Researcher: The target is peptide deformylase from Actinomycetota.

Target sequence: MYEIRTLGDPVLRERCREVTQFDRKLRRLTESMIEVMDAAEGVGLAASQIGILKRLFVWRHPTSNKSSVFVNPVIVESSQEQQSGAEGCLSVPGFSVEVPRAARVVVEACDLEGRPLRFEAIDLLARIMQHEIDHLDGTLIVDRTSAEERRRVLREHRAAREAEEHMAR

Starting minibinder: SIEELKEEIEELERKIEEVEEKIAELEAELEELERELEAVDVNADDNPEYIALRYKLLKDIYRKEQKIEFKEFVLNSFKRELEELEQ

In silico complex, binder last:
Amino acid sequence: MYEIRTLGDPVLRERCREVTQFDRKLRRLTESMIEVMDAAEGVGLAASQIGILKRLFVWRHPTSNKSSVFVNPVIVESSQEQQSGAEGCLSVPGFSVEVPRAARVVVEACDLEGRPLRFEAIDLLARIMQHEIDHLDGTLIVDRTSAEERRRVLREHRAAREAEEHMAR
Amino acid sequence: SIEELKEEIEELERKIEEVEEKIAELEAELEELERELEAVDVNADDNPEYIALRYKLLKDIYRKEQKIEFKEFVLNSFKRELEELEQ
Repeated sequence: MYEIRTLGDPVLRERCREVTQFDRKLRRLTESMIEVMDAAEGVGLAASQIGILKRLFVWRHPTSNKSSVFVNPVIVESSQEQQSGAEGCLSVPGFSVEVPRAARVVVEACDLEGRPLRFEAIDLLARIMQHEIDHLDGTLIVDRTSAEERRRVLREHRAAREAEEHMAR
Repeated sequence: SIEELKEEIEELERKIEEVEEKIAELEAELEELERELEAVDVNADDNPEYIALRYKLLKDIYRKEQKIEFKEFVLNSFKRELEELEQ
């Protein structure tokens, strides 16, 4: 089982590469990502968060409770209307920061067979789409909040990791 | 048919009730975690035991808050759907 990479790991800052092979290996990766997301009780997970630099993420729809994969996702429309709200991240565990996002986006992507799909998202769903696509470009929520909040989170996360390592001994 | 519509309304009402109950459970669990966090000495910046415990509680609190937000989105979606059916 893959481990979720956390703030400080350089893989989280890399740009993910486009998926060109829609094969059994991609399907197995997707299944693993869904298992990791569910075990961590997350609502979305990008491949870079498990150290895989491919442009895909998985997510769980709130009403149907079905998992989905978006391969090679691109935001093709963004509303001028913004929303602001708290965001957390499995890669920045224990922290929540205020992040402005477009209130509505349209995402184009592929499914696991390489077939095109188009998804319009509003409010919470729009926030999820923008959050996960940011990961594929090496952007974290600490980049989207105030400079003061970024400094606080970076400092406290380092202290928390060091404390955990000490207690594990 | 009218009977099919009544069945849809009843099913939505059951789903709304289930989600409301789940939200209440999560809120009670969140309150307990927040009480535990309050009990931790936040002035122990150099004490790794307190820093680690605080961090664990913050992770658990965030998870509960995220679940509640997700359930509230679902609840609002069901309530809008029910409102449309009753018009």

All structures and binding outcomes here are computed predictions, with no affinity measurements behind them.

What does Ile51Ala do to the binder?

Modeller: It is predicted to weaken binding. Ile51, on the binder's second helix, rests against Ala163 in a target helix, which alanine only grazes. Such a small target residue probably needs a longer partner to reach it.

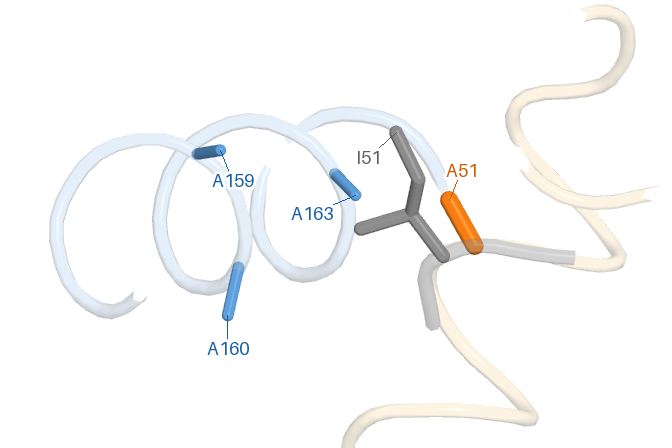
Ile51Ala near target Ala159, Ala160 and Ala163, with the old side chain gray, the new one orange and target residues blue. Each close-up shows one of several predicted models, with close polar atoms joined by dashes; the description keeps to bonds found in a majority of the models.

Researcher: And Ile51Glu?

Modeller: That gives a large predicted loss, with no reliable binding arrangement. Glutamate has the reach, but its charge probably suits Ala163's methyl group poorly.

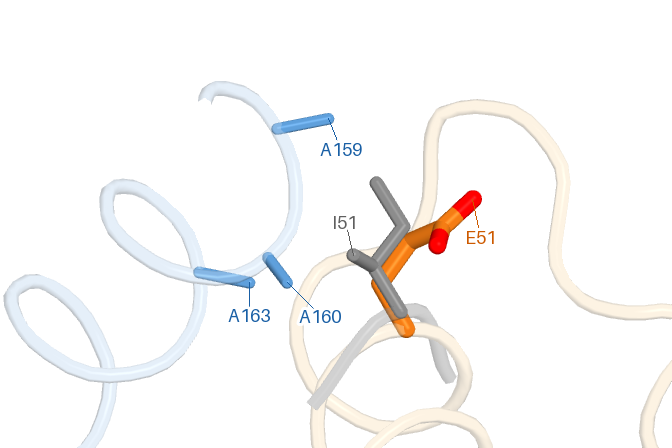
Ile51Glu near target Ala159, Ala160 and Ala163.

Researcher: What about Ile51His?

Modeller: It comes out behind in the prediction, and the binder's placement is uncertain. A polar ring may be a poor substitute for isoleucine's hydrocarbon against Ala163.

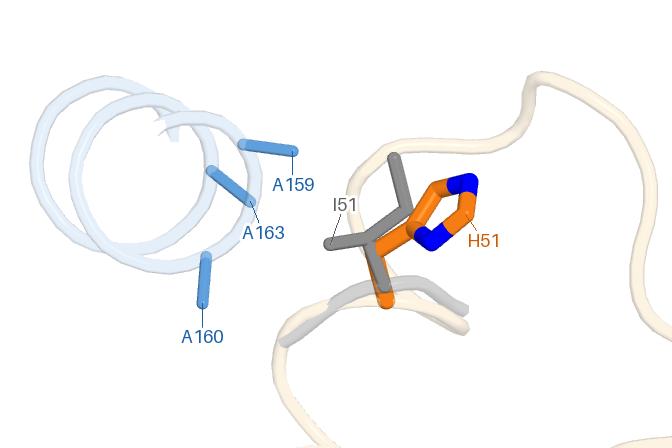
Ile51His near target Ala159, Ala160 and Ala163.

Researcher: How does the mutant Ala52Lys/Leu58Ile fare?

Modeller: The modelled interface deteriorates sharply, leaving no dependable fit. Ala52 brushes target Ala163 and Met167, while Leu58 lies against Gly94 in a target loop. Lysine adds length and charge, and isoleucine branches closer to the backbone; either could be responsible.

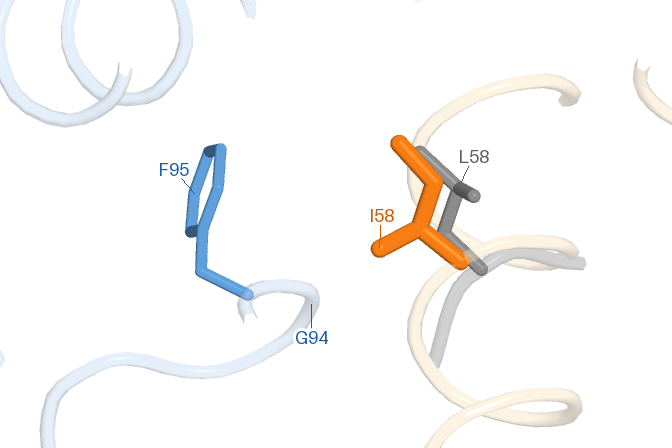
Leu58Ile beside target Gly94 and Phe95.

Researcher: Next is Leu58Trp/Val74Glu.

Modeller: This is a predicted loss. Tryptophan keeps target Gly94 and adds Phe95 and Glu156, and binder Arg54 gains a salt bridge to Glu156. However, Val74 meets target Pro62 and Thr63, whereas glutamate retains only Thr63. Losing that nonpolar contact may outweigh the additions, though the edits aren't separated.

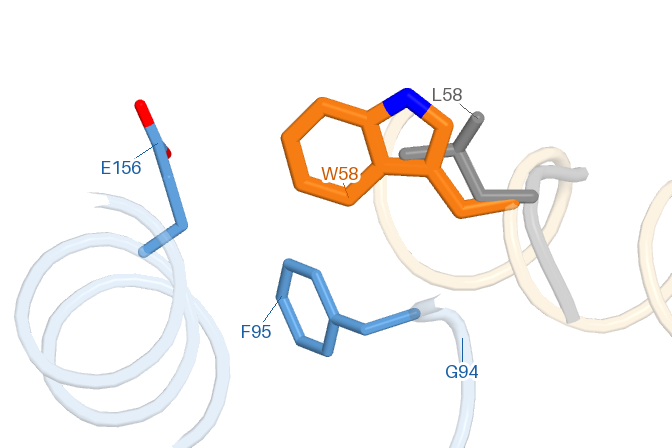
Leu58Trp with target Gly94, Phe95 and Glu156.

Researcher: What happens with Ile51Val/Phe70His?

Modeller: It falls far behind in the prediction, without a trustworthy placement. Valine shortens the side chain facing target Ala163. Histidine puts polarity where Phe70 nestles among target Val43, His61, Pro62 and Leu124. Both plausibly erode hydrophobic contact.

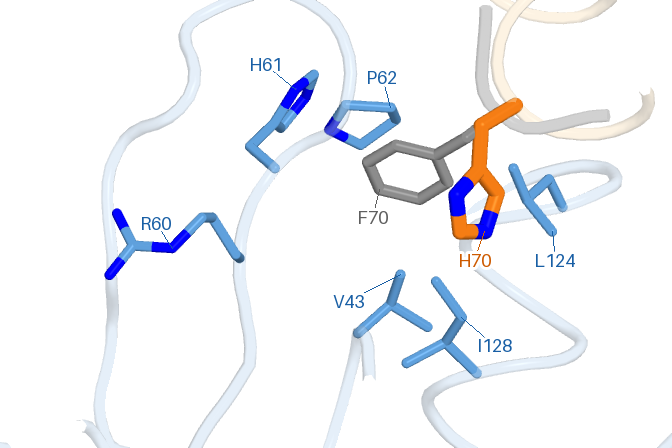
Phe70His among target Val43, Arg60, His61, Pro62, Leu124 and Ile128.

Researcher: And Tyr55Val by itself?

Modeller: The modelled interface deteriorates. Tyr55 spans a target loop and helix, hydrogen-bonding to the backbone of Pro93 and touching Pro93, Ala160 and Glu164. Valine reaches only Ala160, so tyrosine's length and hydroxyl both seem useful.

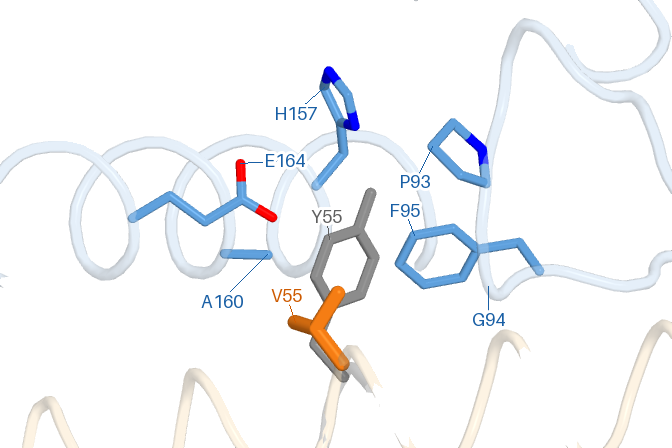
Tyr55Val with target Pro93, Gly94, Phe95, His157, Ala160 and Glu164.

Researcher: What about Lys59Asn/Phe70Tyr?

Modeller: The pair is predicted to weaken binding. Asparagine keeps Lys59's contacts with target Pro93 and Gly94, but trades a salt bridge to Glu164 for a hydrogen bond to Gly94's backbone. Tyr70 holds target Val43 and Leu124 while losing His61 and Pro62. Either edit could outweigh binder Tyr55's new contact with Phe95.

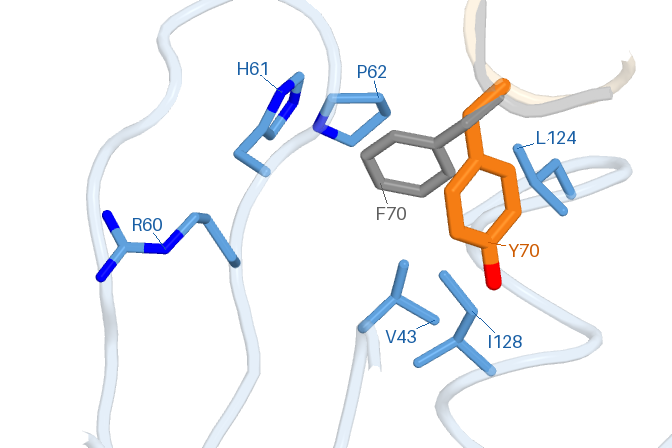
Phe70Tyr among target Val43, Arg60, His61, Pro62, Leu124 and Ile128.

Researcher: How does Phe73Leu do?

Modeller: The predicted loss is large, and no convincing complex emerges. Phe73 covers target Pro62, Leu124 and Leu125. Leucine is also hydrophobic, so the ring's size or flatness probably matters.

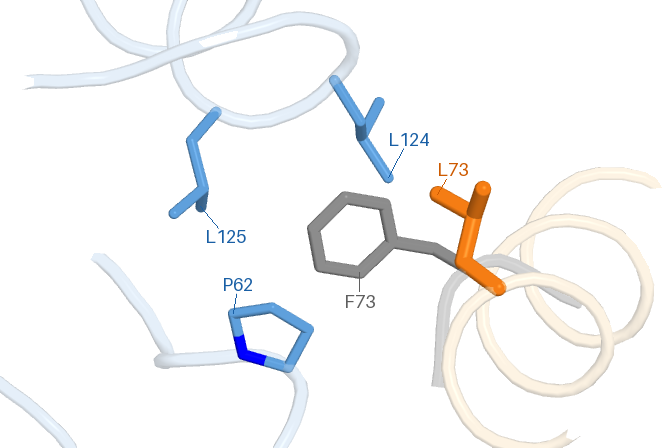
Phe73Leu beside target Pro62, Leu124 and Leu125.

Researcher: And Ala52Val/Phe73Tyr?

Modeller: This brings a predicted gain and becomes the current lead. Where alanine only skims the target helix, valine settles against Ala163 and Glu164. Tyr73 keeps a ring against target Pro62 and Leu124, exchanging Leu125 for Thr63. Binder Pro48 gains Met167, and binder Tyr62 gains Gly94 and Phe95 but loses its hydrogen bond to Gly88's backbone. The salt bridge from binder Lys59 to Glu164 also disappears. Closer nonpolar contact may explain the gain, but neither edit can be credited alone.

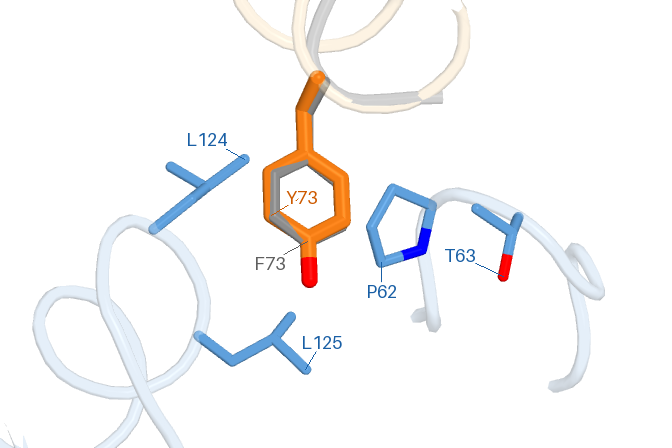
Phe73Tyr beside target Pro62, Thr63, Leu124 and Leu125.

Researcher: What does Pro48Tyr/Arg63Lys do to the current lead?

Modeller: The prediction is essentially unchanged, so neither edit is kept. Tyrosine meets the same target residues as proline: Ala163, His166 and Met167. Lysine makes less surface contact with target Glu41 than arginine, but its positive charge preserves the salt bridge.

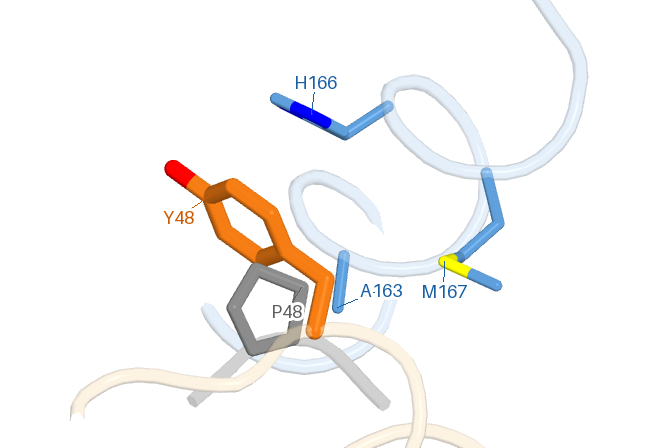
Pro48Tyr beside target Ala163, His166 and Met167.

Researcher: And Arg63Tyr/Gln66Arg?

Modeller: Predicted binding weakens greatly, and the docking becomes uncertain. Tyrosine cannot reproduce Arg63's salt bridge to target Glu41, while arginine brings bulk and charge where Gln66 meets target Val43. Either might be disruptive.

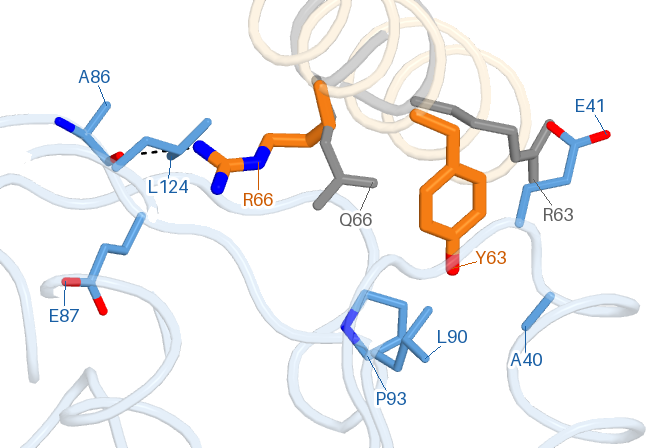
Arg63Tyr/Gln66Arg with target Ala40, Glu41, Ala86, Glu87, Leu90, Pro93 and Leu124.

Researcher: How about Arg63Lys/Phe70Tyr?

Modeller: It comes out about level in the prediction, and the current lead stays. Lys63 loses the salt bridge, only grazing target Ala40 and Glu41. Tyr70 keeps phenylalanine's contacts with target Val43, Pro62 and Leu124 and adds a hydrogen bond to Arg60's backbone. These effects may cancel, or both may be small.

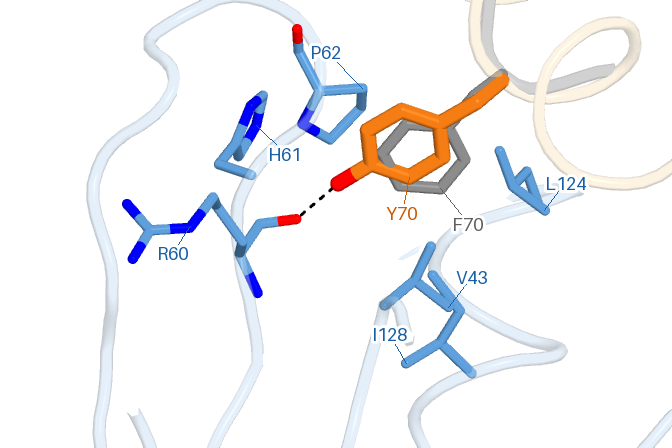
Phe70Tyr with target Val43, Arg60, His61, Pro62, Leu124 and Ile128.

Researcher: What does Tyr62Val do?

Modeller: The modelled interface improves, making this mutant the current lead. Valine keeps tyrosine's contacts with target Gly94 and Phe95 and gives up Ser96. The contacts alone don't explain the gain; perhaps a compact side chain sits more comfortably against this loop.

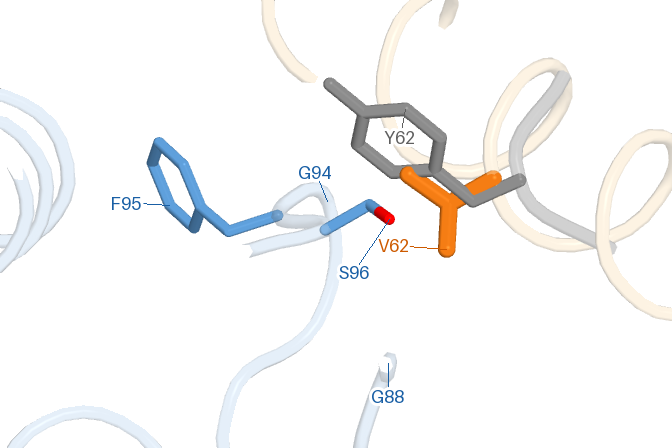
Tyr62Val beside target Gly88, Gly94, Phe95 and Ser96.

Researcher: And Lys67His/Phe70Tyr?

Modeller: There is no appreciable predicted change, so the pair isn't carried forward. Histidine, shorter and mostly uncharged, loses Lys67's salt bridge to target Glu41. Tyr70 again bonds to target Arg60's backbone and keeps Val43, Pro62 and Leu124, but loses the contact Phe70 now makes with Ile128. The new bond may offset those losses.

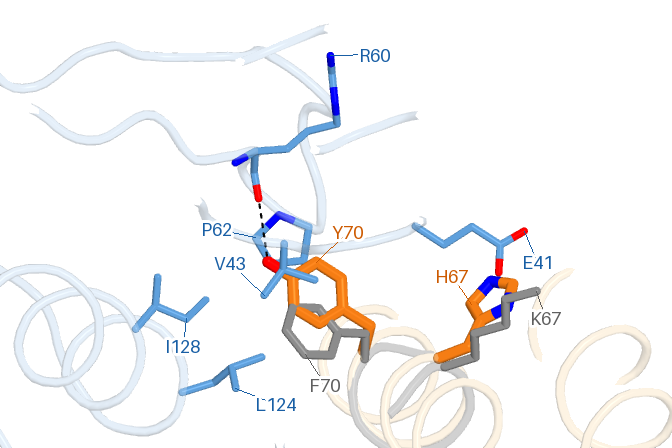
Lys67His/Phe70Tyr with target Glu41, Val43, Arg60, Pro62, Leu124 and Ile128.

Researcher: Which design is best overall?

Modeller: Ala52Val/Tyr62Val/Phe73Tyr comes out far ahead of the start in the prediction, with a confidently modelled interface.

Final minibinder: SIEELKEEIEELERKIEEVEEKIAELEAELEELERELEAVDVNADDNPEYIVLRYKLLKDIVRKEQKIEFKEYVLNSFKRELEELEQ

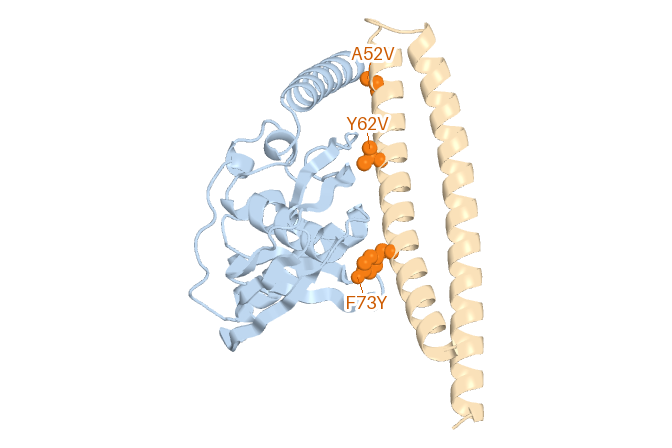
The final complex, with the target pale blue, the binder pale orange and side chains that differ from the start as orange spheres.

Researcher: What does this target want from a binder?

Modeller: The predictions favor a largely hydrophobic face along the binder's second helix. Against target Ala163, they prefer isoleucine at binder position 51, with valine at 52 in the best design. Binder Tyr55 links that target helix to the backbone of Pro93, while Leu58, Lys59 and a compact Val62 line the loop around target Gly94.

Further along, they favor aromatic rings at binder positions 70 and 73, phenylalanine or tyrosine, against target Pro62 and Leu124, with Val74 alongside. Binder Arg63 and Lys67 complement target Glu41, though either salt bridge can go without a net predicted loss when Phe70Tyr accompanies the edit.

The predictions argue against alanine or polar residues at 51, shrinking Tyr55 and removing the ring at 73. Charged residues at 52, 66 and 74, and histidine at 70, are also suspect, although each appears only in a paired mutant.